Student: The target is a DUF1476 family protein from Rhodobacterales: MTTFDDREAAFENKFAHDETMKFAATARACKRVALWVARCLGMGREDAENYAQNLMMDDIHEAGHSDFMARLRQDLRGRIPDADLHRKMDEELATAMDEIQSDPSLNPA

The starting nanobody is: EVQLVESGGGLVQPGGSLRLSCAASDYLSSFLFIGWYRQAPGKGREFVAAIDSGGRTKYADSVKGRFTISRDNSKNTVYLQMNSLRAEDTAVYYCAALSNDRNANLYWGQGTQVTVSS

Here is the predicted structure of the unmutated complex.
Amino acid sequence: MTTFDDREAAFENKFAHDETMKFAATARACKRVALWVARCLGMGREDAENYAQNLMMDDIHEAGHSDFMARLRQDLRGRIPDADLHRKMDEELATAMDEIQSDPSLNPA
Amino acid sequence: EVQLVESGGGLVQPGGSLRLSCAASDYLSSFLFIGWYRQAPGKGREFVAAIDSGGRTKYADSVKGRFTISRDNSKNTVYLQMNSLRAEDTAVYYCAALSNDRNANLYWGQGTQVTVSS
């Protein structure tokens, strides 16, 4: 039998878990999008990894990631339409969320 | 699977100091960055400090000049030296690490309580 206190605790646990999963999915998506942009810019493997690392480190403090996306747009200099960049980000977020939800080691019961 | 174990939390008076440790079960070089987040009751987790694989550090504005992050690669451990502690620093402090690969897996420790109280 669930009391009001039990229901509230369960809701808060679910909310905290969903927020942590969203954080993880966003980090994965951001790295993959940064690597994809680096390849569009013709970077070699080591340079692409350094590009992504620097972008993610600079964005570590920012909620919403608007500066991250703005820097990608700035670096691309119109090589890729903004709509395609946003579509890529949405795709990588959906993929990352699915991967994290499907991984027992990253989604404990 | 990577495990992160925090230690060093406790109760301290305002103006006091604590040093947090985060021991990783893998080489620190396997992480893009590793660092600290904190969560006060009723609030979301907020960034505190991080150090990347190249040794660069970042700090939240609220802790600059008071907290110092460092690492010891031989012990796979990251430290957070917290000086001049204030009541508003009271929170659970979590170690977090992001793997240095395409998956960018995010790992969290269990957290350690820091309470600053007069």

How does it sit?

Tutor: The structures and binding effects here all come from computation, so none is an experimental result. Numbering is sequential along each chain, without an antibody scheme. The nanobody covers a mostly helical surface. CDR3 meets the target's basic Arg28, Lys31 and Arg32, while CDR1 and CDR2 lie against target Gln53, Met57, Asp58 and Ile60. Framework aromatics rest on target Phe23, Ile60 and His61.

Student: What does D52Y in CDR2 do?

Tutor: It is predicted to impair binding severely. The binder's Asp52 hydrogen-bonds to target Gln53 and lies against Met57. With tyrosine, no reliable pose emerges, so crowding by the ring is only a guess.

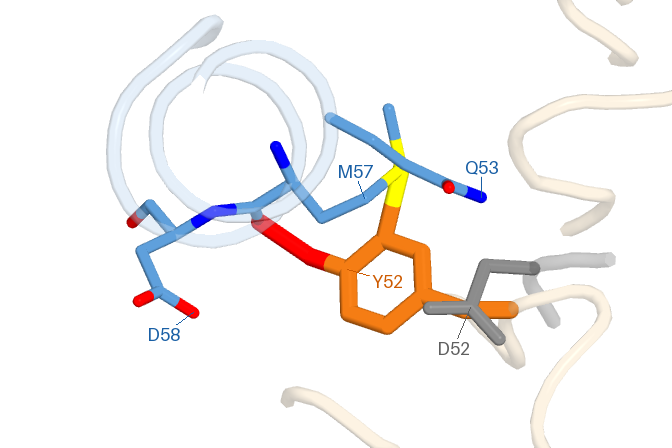
D52Y near target Gln53, Met57 and Asp58, with the old side chain gray, the new one orange and target residues blue. The close-ups each come from a single predicted structure, whose polar contacts are dashed; the text counts only contacts that most of the models share.

Student: And T57S, in the same loop?

Tutor: It is predicted to be harmless, with no gain. Threonine and serine both just graze target Met57, so the lost methyl group probably does little.

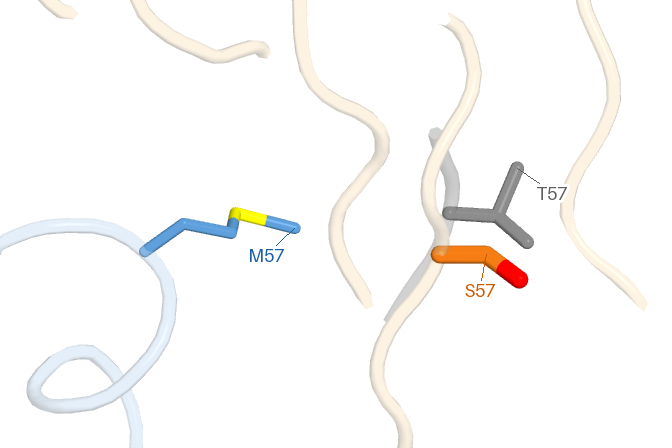
T57S beside target Met57.

Student: How does L106M in CDR3 fare?

Tutor: It ranks level with the start. Leucine touches target Phe23 and Ala24, whereas methionine keeps only Ala24. The binder's Arg45 gains a backbone hydrogen bond to target Glu19, but its Asp52 loses the bond to target Gln53, so the changes may cancel.

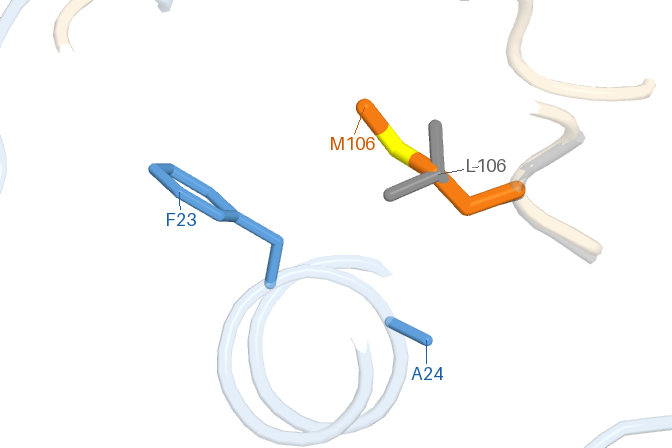
L106M with target Phe23 and Ala24.

Student: What about R102Y?

Tutor: Predicted binding hardly changes. Tyrosine removes a positive CDR3 charge near target Arg32 and rests on both Arg32 and Leu35. However, the backbone hydrogen bond to Arg32 disappears, perhaps offsetting the relief from repulsion.

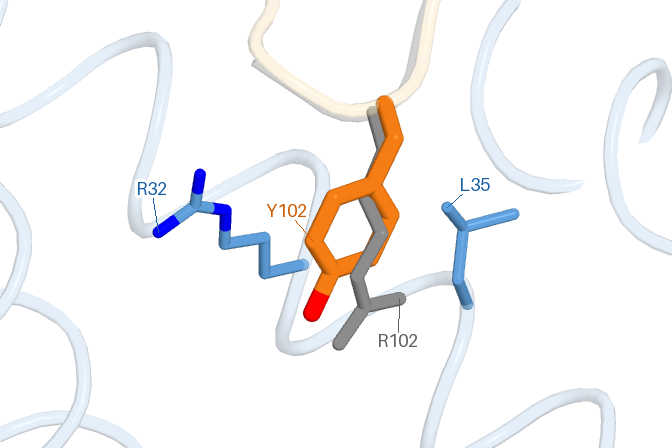
R102Y with target Arg32 and Leu35.

Student: Suppose A50L, D101E and Y107F come together?

Tutor: That candidate ranks lower. In CDR2, Leu50 settles against target Met57. In CDR3, Glu101 keeps the backbone bond to target Lys31, and position 107 still makes no lasting contact. Despite new contacts elsewhere, the binder's Phe47 leaves target Ile60, and its Arg102 loses packing and a bond with target Arg32. Those losses may matter, but no single mutation can be blamed.

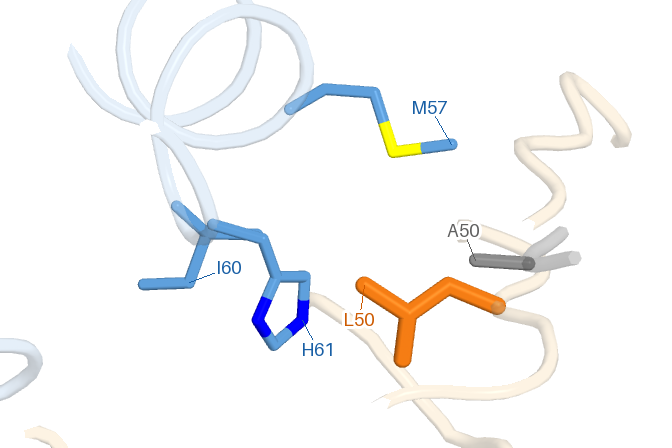
A50L with target Met57, Ile60 and His61.

Student: What happens with L98I?

Tutor: It is computed to be neutral. This CDR3 leucine sits against target Ala27, which isoleucine, branching nearer the backbone, only brushes. A new bond from binder Lys58 to the backbone of target Asp58 may compensate.

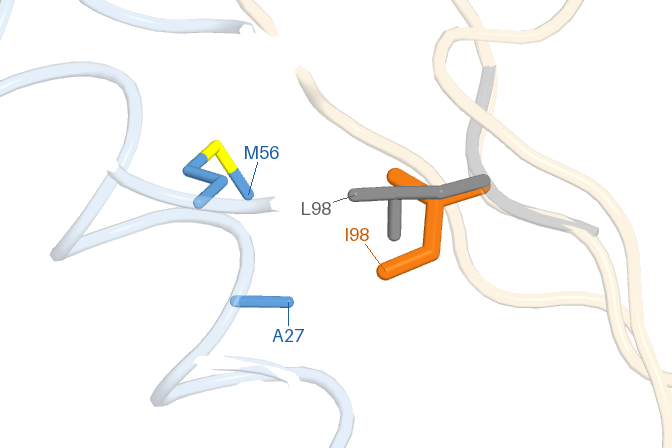
L98I with target Ala27 and Met56.

Student: And A104Y?

Tutor: It ranks far lower, leaving the start as the running best. The small CDR3 alanine nestles against target Lys31, and the tyrosine version cannot be placed with confidence. There may be too little room for a ring.

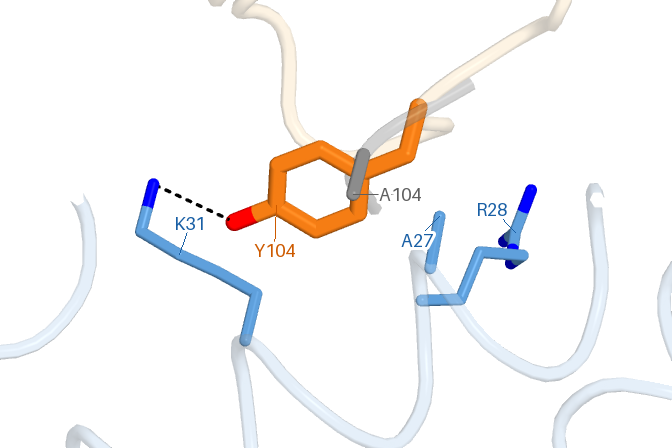
A104Y with target Ala27, Arg28 and Lys31.

Student: What comes of F33Y, T57S and N103F?

Tutor: Together they are predicted to improve binding, and all three enter the running best. In CDR1, Tyr33 covers target Met57 and Ile60 as phenylalanine does, while CDR2's Ser57 has no stable contact. In CDR3, Phe103 keeps the backbone bond to target Arg28 but drops asparagine's bond to Arg32. The binder's Arg102 also leaves target Arg32, possibly easing repulsion. T57S alone is neutral, which hints at the other two without separating them.

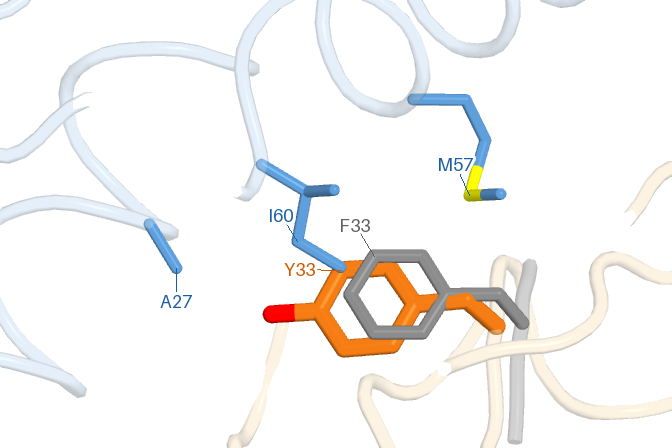
F33Y with target Ala27, Met57 and Ile60.

Student: On that background, what does N105V do?

Tutor: It ranks higher and is carried forward. The CDR3 asparagine hydrogen-bonds to target Arg28 and touches target Leu106. Valine gives up the bond but contacts both Leu106 and Pro108 of the target, and the binder's Tyr107 also reaches that proline. This patch seems to suit a nonpolar side chain.

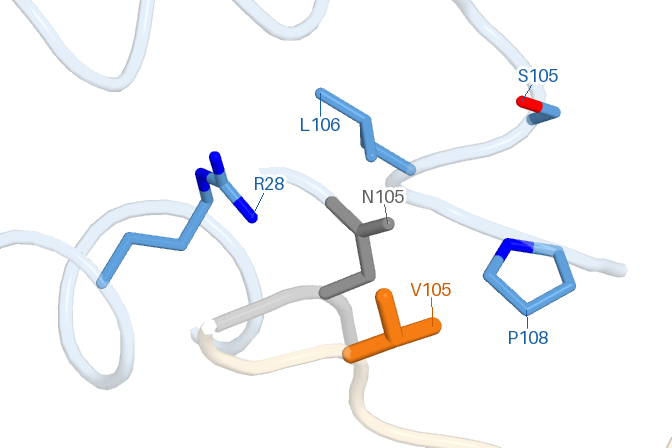
N105V with target Arg28, Ser105, Leu106 and Pro108.

Student: How about D52F, F103D and Y107F?

Tutor: The set is computed to be strongly unfavorable. In the running best, the binder's Phe103 lies across target Arg28, Lys31, Arg32 and Leu35. Aspartate makes just a backbone bond to Arg28, with no salt bridge despite the positive neighbors. Binder position 107 loses target Pro108, although Phe52 spreads from target Met57 onto Met56 and Ile60. Any of the three could contribute.

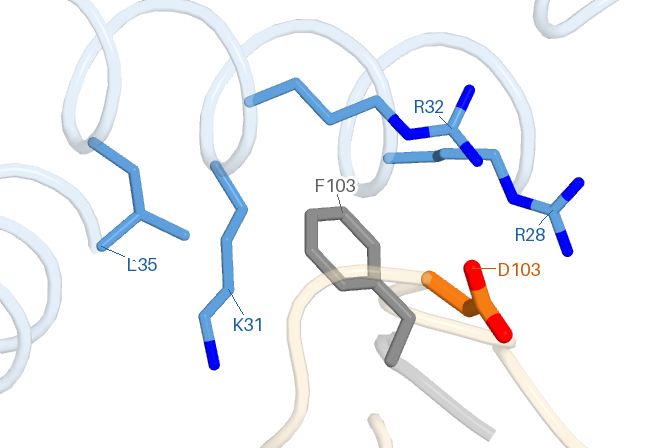
F103D with target Arg28, Lys31, Arg32 and Leu35.

Student: And D52Y alone, on the present running best?

Tutor: Again it is predicted to weaken binding greatly. Tyrosine keeps target Met57 and hydrogen-bonds to His61, but the nanobody shifts, and its Tyr33 and Phe47 both lose target Ile60. The larger residue appears to disrupt neighboring packing.

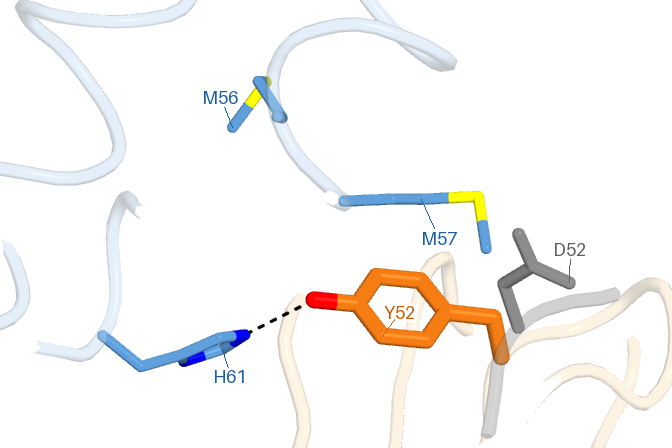
D52Y with target Met56, Met57 and His61.

Student: What do N100T, R102G and L106F do to CDR3?

Tutor: They are predicted to be harmful as a group. The binder's Thr100 adds contacts with target Gln53 and Met56, and its Phe106 adds target Ala27. But glycine forfeits arginine's hydrogen bonds to target Ser105 and its packing against target Leu106. Releasing that end of the target, or loosening the loop, might outweigh the gains.

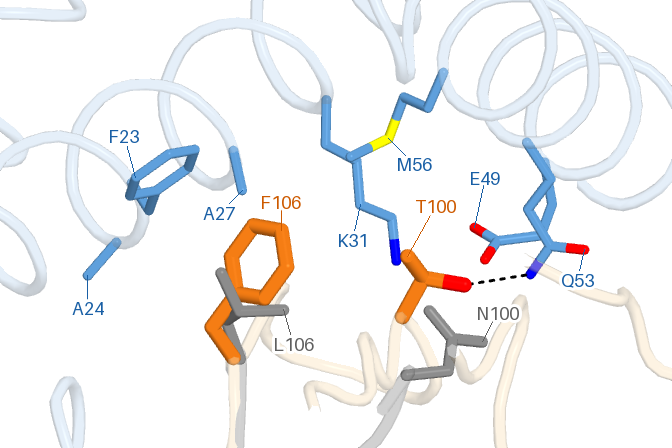
N100T and L106F with target Phe23, Ala24, Ala27, Lys31, Glu49, Gln53 and Met56.

Student: Where does F103Q land?

Tutor: It ranks about even, so phenylalanine stays. Glutamine trades the ring's broad packing for backbone and side-chain hydrogen bonds to target Arg28. Either arrangement apparently serves, so a ring does not seem essential here.

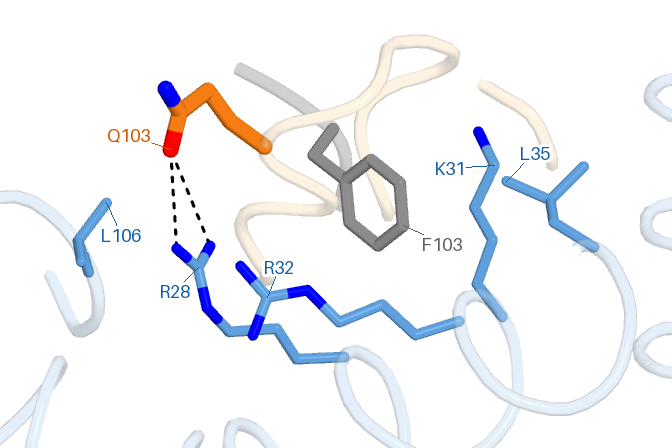
F103Q with target Arg28, Lys31, Arg32, Leu35 and Leu106.

Student: What about S57R, Y59V and L106G?

Tutor: This candidate ranks below the running best. The two CDR2 positions have little contact before or after. Glycine removes the binder leucine's packing against target Phe23, and the binder's Arg45 loses hold of target Glu19 and Phe23. That is a plausible cause, though L106G is not isolated.

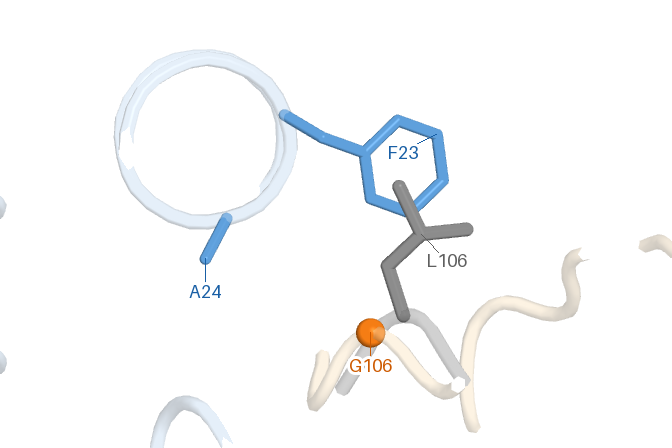
L106G with target Phe23 and Ala24.

Student: And V105I?

Tutor: It is computed to make little difference, and valine remains. Isoleucine touches the same target residues, Leu106 and Pro108. New polar contacts elsewhere, including a salt bridge from binder Arg102 to target Asp103, bring no evident benefit.

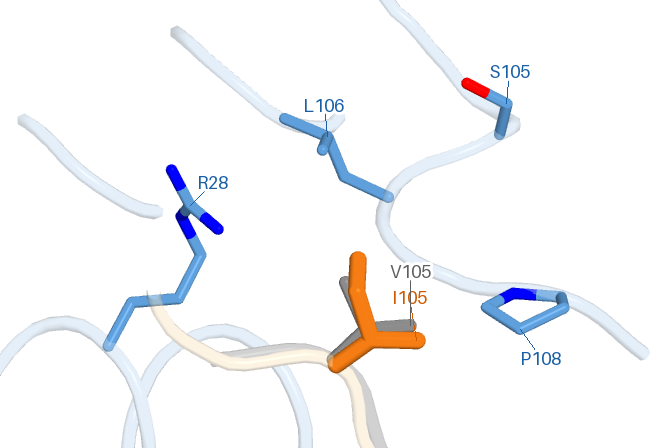
V105I with target Arg28, Ser105, Leu106 and Pro108.

Student: What does L32M in CDR1 do?

Tutor: It is predicted to strengthen binding and joins the running best. Leucine at this stage rests only on target Gln53, while methionine also reaches Lys31 and Met56. Its longer, flexible chain probably fits better between them.

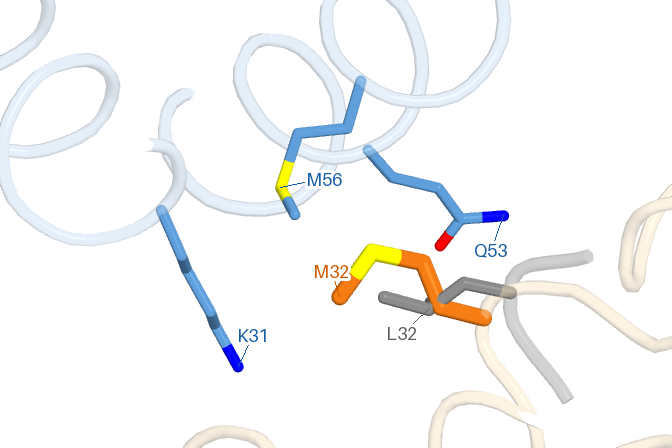
L32M with target Lys31, Gln53 and Met56.

Student: How do D52L, S53T and Y107P fare?

Tutor: They rank far lower. Beforehand, the binder's Asp52, Ser53 and Tyr107 contact target Met57, Gln53 and Pro108, respectively. Afterward there is no trustworthy pose, so contacts cannot explain the drop, although it fits the other replacements of Asp52.

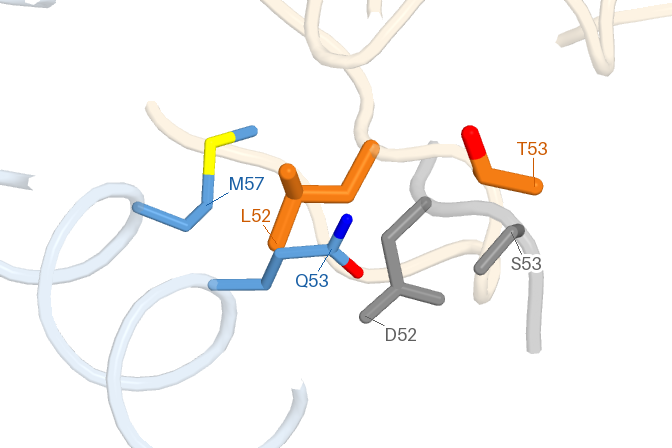
D52L and S53T with target Gln53 and Met57.

Student: Which design is best overall?

Tutor: The one carrying L32M, F33Y, T57S, N103F and N105V. It ranks far higher than the start, and its interface is predicted with confidence.

Its sequence is: EVQLVESGGGLVQPGGSLRLSCAASDYLSSFMYIGWYRQAPGKGREFVAAIDSGGRSKYADSVKGRFTISRDNSKNTVYLQMNSLRAEDTAVYYCAALSNDRFAVLYWGQGTQVTVSS

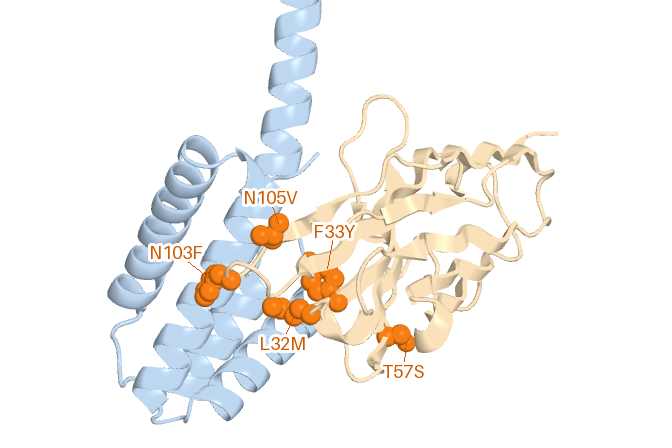
The final complex, with the target pale blue, the binder pale orange and side chains that differ from the start as orange spheres.

Student: So what does this target want from a binder?

Tutor: The predictions favor well-fitted nonpolar side chains: methionine at binder position 32, between target Lys31, Gln53 and Met56, and valine or isoleucine at 105, against target Leu106 and Pro108. Binder position 103 accepts phenylalanine or glutamine beside target Arg28.

In the favored model, the binder's Tyr37, Leu106 and Trp108 surround target Phe23, and its Tyr33 and Phe47 cover target Ile60. Its Arg56 and Lys58 pair with target Asp58, while its Ser53 and Arg102 hydrogen-bond to target Gln53 and Ser105, respectively.

The predictions also favor keeping the binder's Asp52 and Ala104, since tyrosine alone at either is computed to be very harmful. Glycine at binder position 102 or 106 and aspartate at 103 are more tentative things to avoid, because each appears only alongside other mutations.